# Mutating a minibinder against Thoeris protein ThsB

The target is the Thoeris protein ThsB TIR-like domain-containing protein from Bacillales.

Target sequence: MGKKVFVSYKSEPEDTRYKNLLVAWSENDNGYFDIKFNDMSVGVSINSENANYIKSVIKNRIKESSVFLILVGKNTHNSDWCKWEIDKAVELGKKIVAVKINKSYTPPANLYGIGAEWAMSFTYDAIKKALDS

Starting binder sequence: QSSSSRFLRAMDEALELLQQKNPEAALKLLRENIKKLSAKFADAFLDLIEEVNSDPGSDYDYSKFSRSDMRELRERVRRR

The predicted pose of the binder on its target:
């Protein structure tokens, strides 16, 4: 049984391509780690009434995972949903792994000072090292 | 050393080439390893190469990139 990883990402084209590549890696590695993620929040404001149900689903998916992994894309630092998900993962005591899609991209402010393990580039070696630390 | 391990090192090399804005070399490396990839993985990687190839963030000469090679490889992948 492999690690259960919840992947947080902003649903923009670049970020989604890297999420898809990560999913494909997990399947190609004979179930070495199992991936969950969420698309339910696309087009939904975190402050909206509809968001309460989505928050409960996301929180449960994070709770069921052993690792919270966030892909840091170009605009991830402005994602209210990603920032909320980071806060929930910290509240739930999850191991936090942060993966920069590009070294120059700015992470969300609440990703600092929380003991995150960092992959400073999107490579299998860097990600696996962060997952295994 | 397993074939899984070697294939994953080749994939990291291709990812590093994309960070250097060299999609032509990344595509060549992908072609050399295509038989070891699932169709889903190969297709996701081709999408990424195409994204980098369409973003001229430097003086890279995209006329050297063979779009016909990319189309052929994607067709091969999708036939599987």
């Amino acid at each position: 049984m492999g690690k259960k990883v919840f992947v947080s990402y902003k649903s923009e084209p670049e970020d989604t391509r890297y999420k898809n590549l990560l999913v494909a890696w997990s399947e190609n590695d004979n179930g070495y780690f199992d991936i969950k993620f969420n698309d339910m929040s696309v087009g939904v404001s975190i402050n909206s009434e509809n968001a309460n149900y989505i928050k409960s689903v996301i929180k449960n998916r994070i709770k069921e995972s052993s690792v919270f992994l966030i892909l840091v894309g170009k605009n991830t630092h402005n994602s209210d949903w990603c920032k909320w998900e980071i806060d929930k993962a910290v509240e739930l005591g999850k191991k936090i792994v942060a993966v920069k899609i590009n070294k120059s991209y700015t992470p969300p402010a609440n990703l600092y000072g929380i003991g995150a393990e960092w992959a400073m580039s999107f490579t299998y070696d860097a990600i696996k090292k962060a997952l295994d630390s | 050393q397993s074939s899984s391990s070697r294939f994953l090192r080749a994939m990291d090399e291709a990812l590093e080439l994309l960070q250097q804005k060299n999609p032509e070399a990344a595509l060549k490396l992908l072609r050399e390893n295509i038989k070891k990839l699932s169709a889903k993985f190969a297709d996701a990687f081709l999408d990424l190469i195409e994204e980098v190839n369409s973003d001229p963030g430097s003086d890279y000469d995209y006329s050297k990139f063979s779009r016909s090679d990319m189309r052929e490889l994607r067709e091969r992948v999708r036939r599987r």

Every structure and binding outcome here is computed, not measured.

## Trial 1: L8F/D12N/Q19L

Imagine a binder that differs from the starting design, our first baseline, only by L8F/D12N/Q19L. How would its predicted affinity compare?

Result: Predicted affinity is far lower. In the baseline's first helix, L8 rests against target Y124, D12 hydrogen-bonds to the target backbone at Y124 and D125, and Q19 does so at I101. The variant cannot be placed reliably on the target, and no single mutation can take the blame.

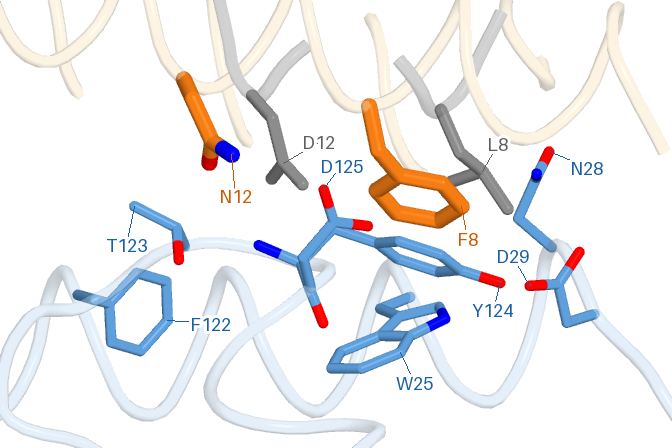
Binder mutations D12N and L8F near target W25, T123, Y124 and D125, with old side chains gray, new ones orange and target residues blue. Dashes in these pictures mark polar contacts in a single prediction; the text follows the consensus of the predictions, so the two can differ.

## Trial 2: D12Q

Should we expect D12Q to boost binding?

Result: No, expect a steep decline. Binder D12 lies against target T123 and Y124 while bonding to the backbone, and with glutamine no dependable binding mode emerges. A short, negatively charged side chain suits backbone NH groups, so the longer, neutral glutamine probably fits this spot poorly.

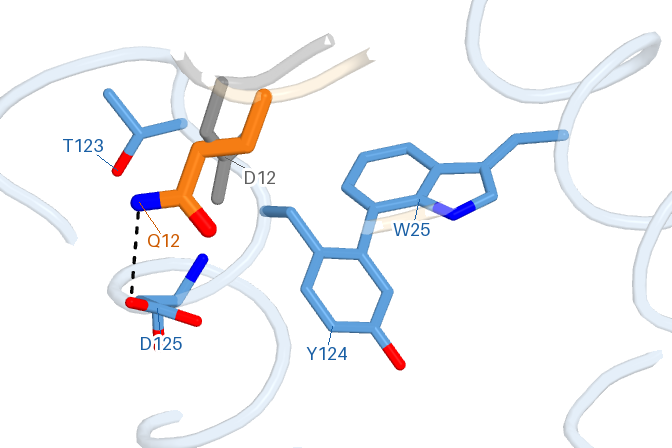
Binder mutation D12Q beside target W25, T123, Y124 and D125.

## Trial 3: L48I

Can the L48I variant out-bind the baseline in the predictions?

Result: Yes, it is predicted to, and it becomes the baseline. In the binder's third helix, leucine meets target Y18, whereas isoleucine reaches R17 and L21 as well. Branching closer to the backbone may fit this largely nonpolar patch better. Binder D47 also gains contact with target R17, though binder E51 now sits near the like-charged target E14.

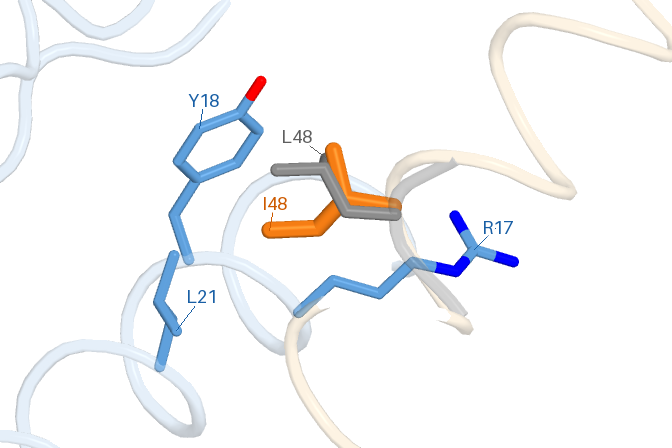
Binder mutation L48I with target R17, Y18 and L21.

## Trial 4: K40I

What does K40I do to modelled binding?

Result: It erodes modelled binding severely. Binder K40, in the third helix, forms a salt bridge with target E27, while isoleucine only grazes target N20 and E27. Losing the charge pair is the likely cause.

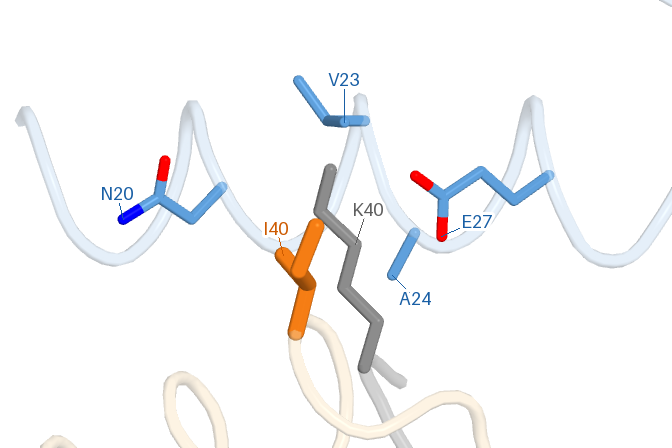
Binder mutation K40I with target N20, V23, A24 and E27.

## Trial 5: E16N/K36R/K40M

How does E16N/K36R/K40M change predicted affinity?

Result: It lowers predicted affinity sharply, leaving no trustworthy bound structure. In the baseline, E16 only brushes target T123, and K36 target N28. Methionine at binder position 40 has roughly lysine's reach but no charge to offer target E27, which makes it the main suspect, although it is not tested alone.

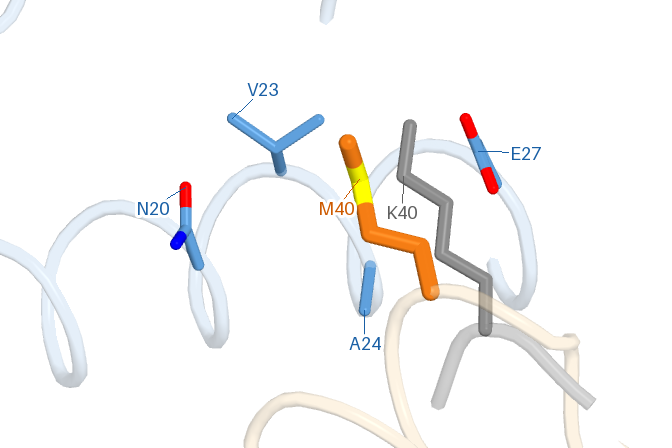
Binder mutation K40M near target N20, V23, A24 and E27.

## Trial 6: K36G

Picture the baseline with only K36G changed. How would its computed affinity compare?

Result: Computed affinity is roughly unchanged, and the mutation is not kept. Lysine and glycine at this second-helix position both make only glancing contact with target N28. A backbone hydrogen bond appears between binder S38 and target N28, without evident benefit.

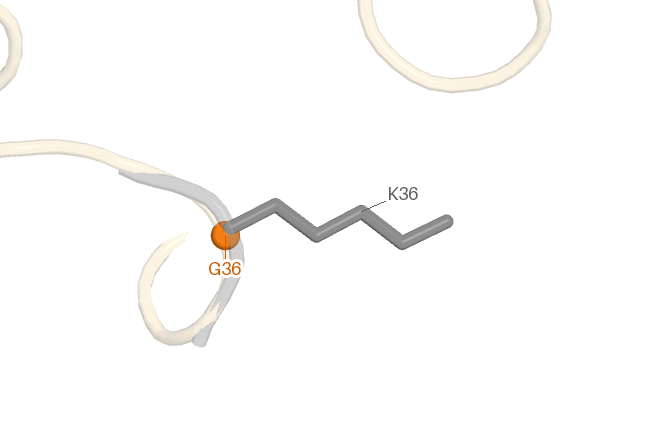
Binder mutation K36G, with no target residue near enough to draw.

## Trial 7: D12E/E16K/I48E

Should we expect D12E/E16K/I48E to strengthen binding?

Result: No, expect a large drop. No reliable complex is predicted, so the old contacts are our only guide. D12E lengthens the side chain that bonds to the target backbone, E16K reverses a charge beside target T123, and I48E puts a charge where isoleucine meets target R17, Y18 and L21. Any of these could contribute.

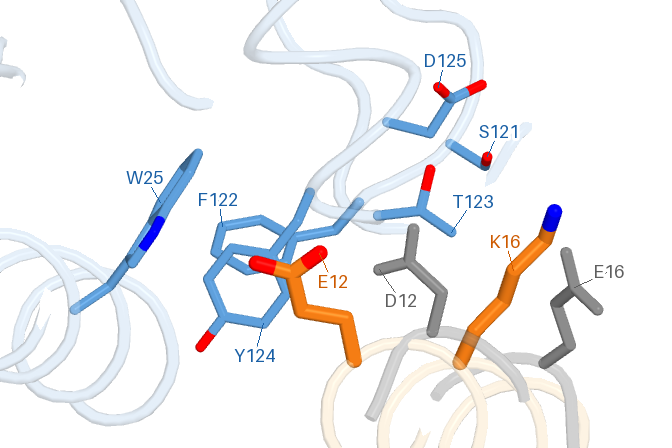
Binder mutations D12E and E16K, overlaid on the earlier design's pose, near target S121, T123, Y124 and D125.

## Trial 8: E51F

Is the E51F variant predicted to out-bind the baseline?

Result: Yes, its predicted binding is stronger, and E51F joins L48I in the baseline. Binder E51 forms a salt bridge with target R17 but lies close to the negative E14. Phenylalanine lies against target P13, E14 and R17. Relieving the repulsion and covering their nonpolar atoms plausibly outweighs the lost salt bridge.

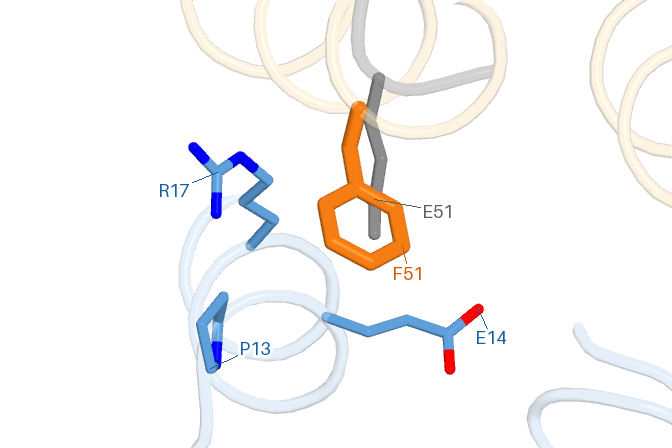
Binder mutation E51F with target P13, E14 and R17.

## Trial 9: L8I

Briefly, how does L8I alter modelled binding?

Result: It leaves modelled binding about as is, so the binder keeps L8. Both side chains rest on target Y124, which seems to accept either shape. Binder L15 and F41 lose contact with that tyrosine while L15 picks up target T123, with little net effect.

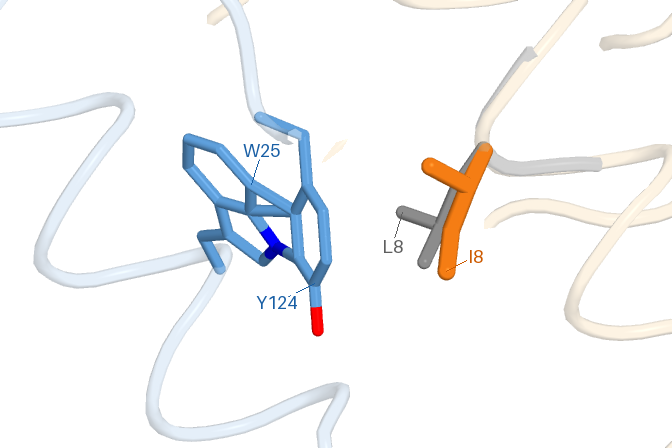
Binder mutation L8I beside target W25 and Y124.

## Trial 10: F7N/F45L/F51Q

What does F7N/F45L/F51Q do to expected affinity?

Result: It lowers expected affinity. Binder position 7 loses its faint contact with target N28, and leucine at 45 scarcely reaches target L21, where phenylalanine sits snugly. Glutamine at 51 hydrogen-bonds to target R17 but gives up P13. Reduced nonpolar packing may explain the decline, despite new contacts from binder L8 and R9.

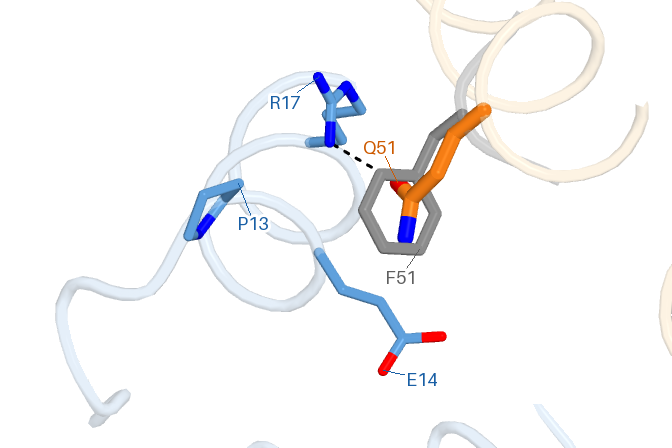
Binder mutation F51Q with target P13, E14 and R17.

## Trial 11: D12E/F45R/F51Q

Suppose the binder differs from the baseline only by D12E/F45R/F51Q. Where would its predicted affinity stand?

Result: Predicted affinity is far below the baseline's, with no convincing placement on the target. The mutations alter the binder's backbone-bonding aspartate, put a charge where F45 meets target L21, and remove the ring beside target P13. Their separate shares are unknown.

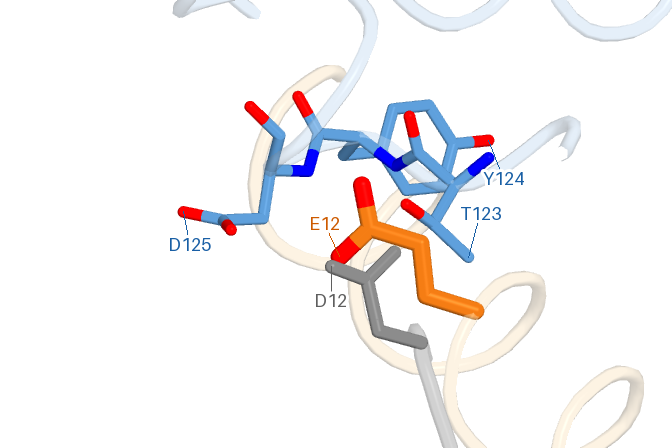
Binder mutation D12E, overlaid on the earlier design's pose, with target T123, Y124 and D125.

## Trial 12: L15S/F41V/I48M

Should we expect a binding boost from L15S/F41V/I48M?

Result: No, expect a major decline. Serine at binder position 15 trades packing against target F122 and Y124 for a hydrogen bond to the F122 backbone. Valine at 41 loses target L21 and Y124, and methionine at 48 also loses L21. Binder D47 lets go of target R17 too. Thinner packing across both helices is a plausible cause.

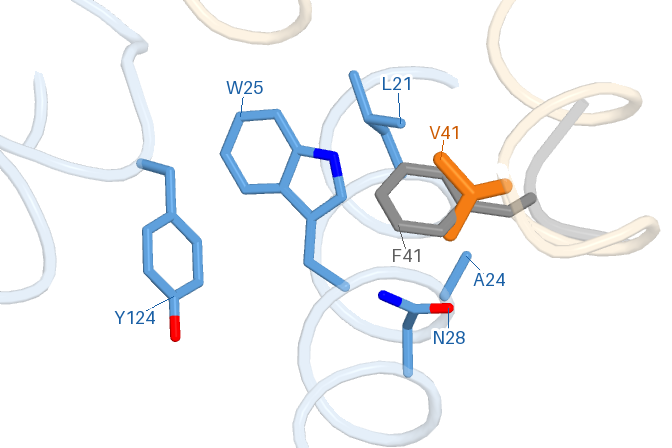
Binder mutation F41V among target L21, A24, W25, N28 and Y124.

## Trial 13: Q20D

Can the Q20D variant beat the baseline's computed binding?

Result: No, computed binding about ties, and the baseline stands. Neither glutamine nor aspartate at this first-helix position holds a lasting contact with the target.

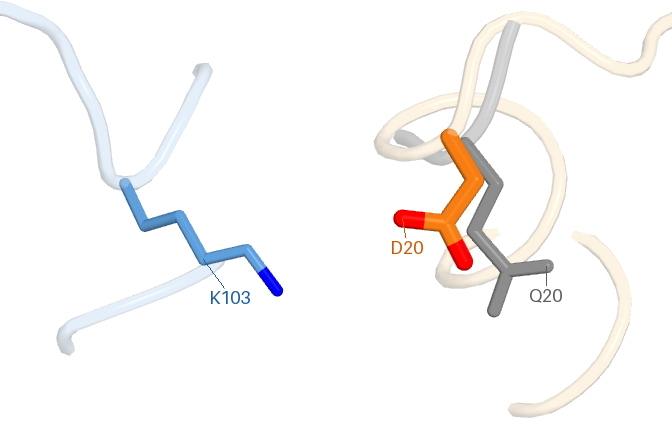
Binder mutation Q20D and target K103.

## Trial 14: D12A/L15K/I48K

In short, how does D12A/L15K/I48K affect predicted binding?

Result: It erodes predicted binding greatly, and no bound arrangement can be trusted. Alanine cannot make the side-chain hydrogen bonds of binder D12. The lysines bring charge to positions facing target F122 and Y124 on one side and R17, Y18 and L21 on the other, where burying it is probably costly.

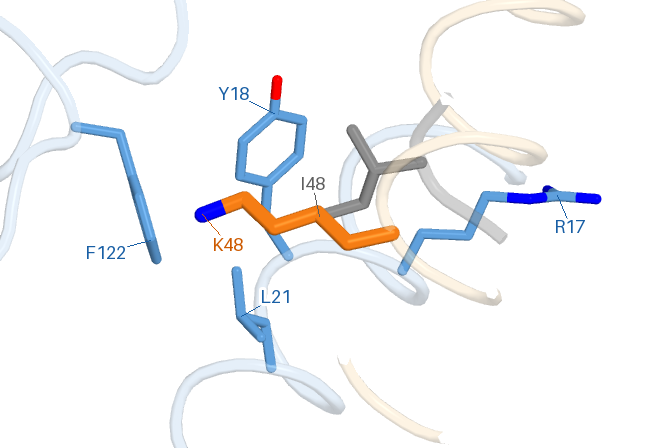
Binder mutation I48K, overlaid on the earlier design's pose, with target R17, Y18, L21 and F122.

## Trial 15: M11Q/S38T/F41Q

How does M11Q/S38T/F41Q change modelled affinity?

Result: It raises modelled affinity, and all three mutations enter the baseline. Binder M11 leans on target Y124, whereas Q11 lies against target W25 and hydrogen-bonds to it. Binder Q41 keeps phenylalanine's contacts with target A24 and W25 but drops L21, N28 and Y124. In the binder's loop, position 38 loses its light touch on target N28.

Elsewhere, binder L15 exchanges target Y124 for W25 and T123, and binder E16 gains a hydrogen bond to target S121. The new polar contacts may repay the lost packing, but no mutation can be credited alone.

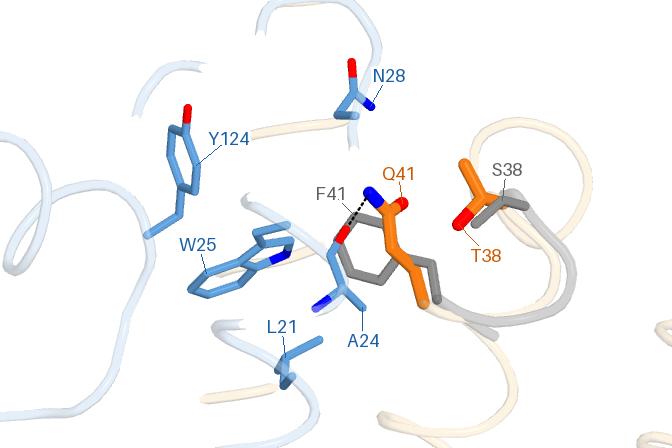
Binder mutations F41Q and S38T near target L21, A24, W25, N28 and Y124.

## Trial 16: Q20D

Imagine adding only Q20D to this baseline. How would predicted affinity compare?

Result: Predicted affinity is comparable, and the mutation is not kept. Binder Q20 has no stable target contact, and aspartate merely skims target K103, apparently too lightly for the opposite charges to help. Binder Q19 gains contact with target S121 without a clear effect.

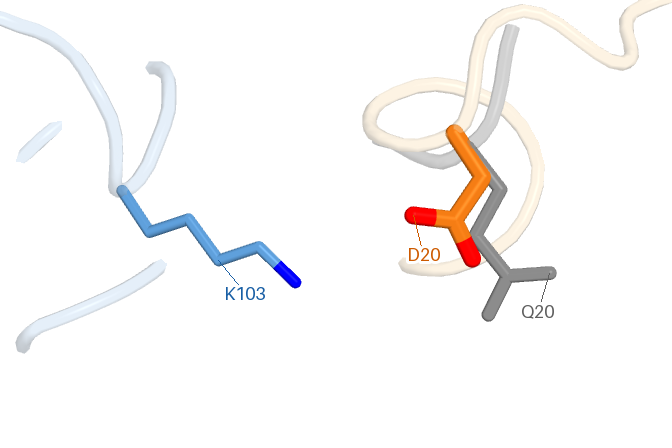
Binder mutation Q20D shown with target K103.

## The overall best design

The best design is the variant from trial 15. It carries M11Q/S38T/F41Q/L48I/E51F and is predicted to bind far better than the start, with a confidently modelled interface.

Final binder sequence: QSSSSRFLRAQDEALELLQQKNPEAALKLLRENIKKLTAKQADAFLDIIEFVNSDPGSDYDYSKFSRSDMRELRERVRRR

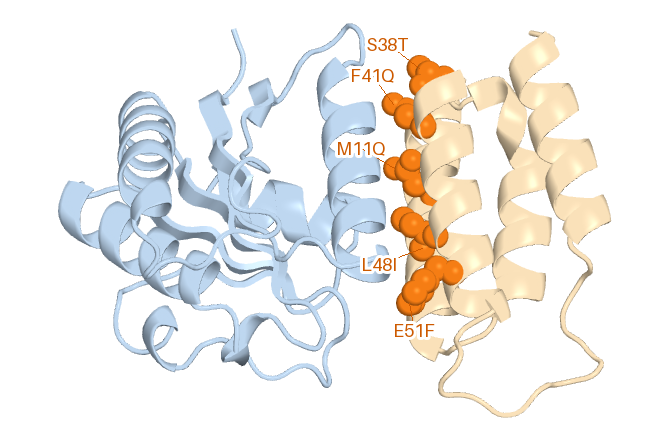
The whole final complex, with the target pale blue, the binder pale orange and side chains that differ from the start as orange spheres.

## What this target wants from a binder

The predictions favor two charged anchors on the binder: aspartate at 12 for the target backbone at Y124 and D125, and lysine at 40 for target E27. Every variant that replaces either fares far worse, although only D12Q and K40I are tested alone.

They also favor well-fitted nonpolar side chains. Binder I48 covers target R17, Y18 and L21, and binder F51 covers target P13, E14 and R17, each an improvement by itself. Binder A44 and F45 meet target L21, binder L15 meets target W25, F122 and T123, and either leucine or isoleucine at 8 serves for target Y124.

Around target W25, binder glutamines at 11 and 41 are favored as part of a combination with T38. Binder E16 and Q19 add hydrogen bonds to target S121 and the I101 backbone, while Q20D and K36G make little difference.

The predictions argue against disturbing the anchors or placing an acid beside target E14. Less certainly, because the evidence comes from combined mutations, they also argue against shrinking or charging binder L15 and F45, or putting a charge at binder position 48.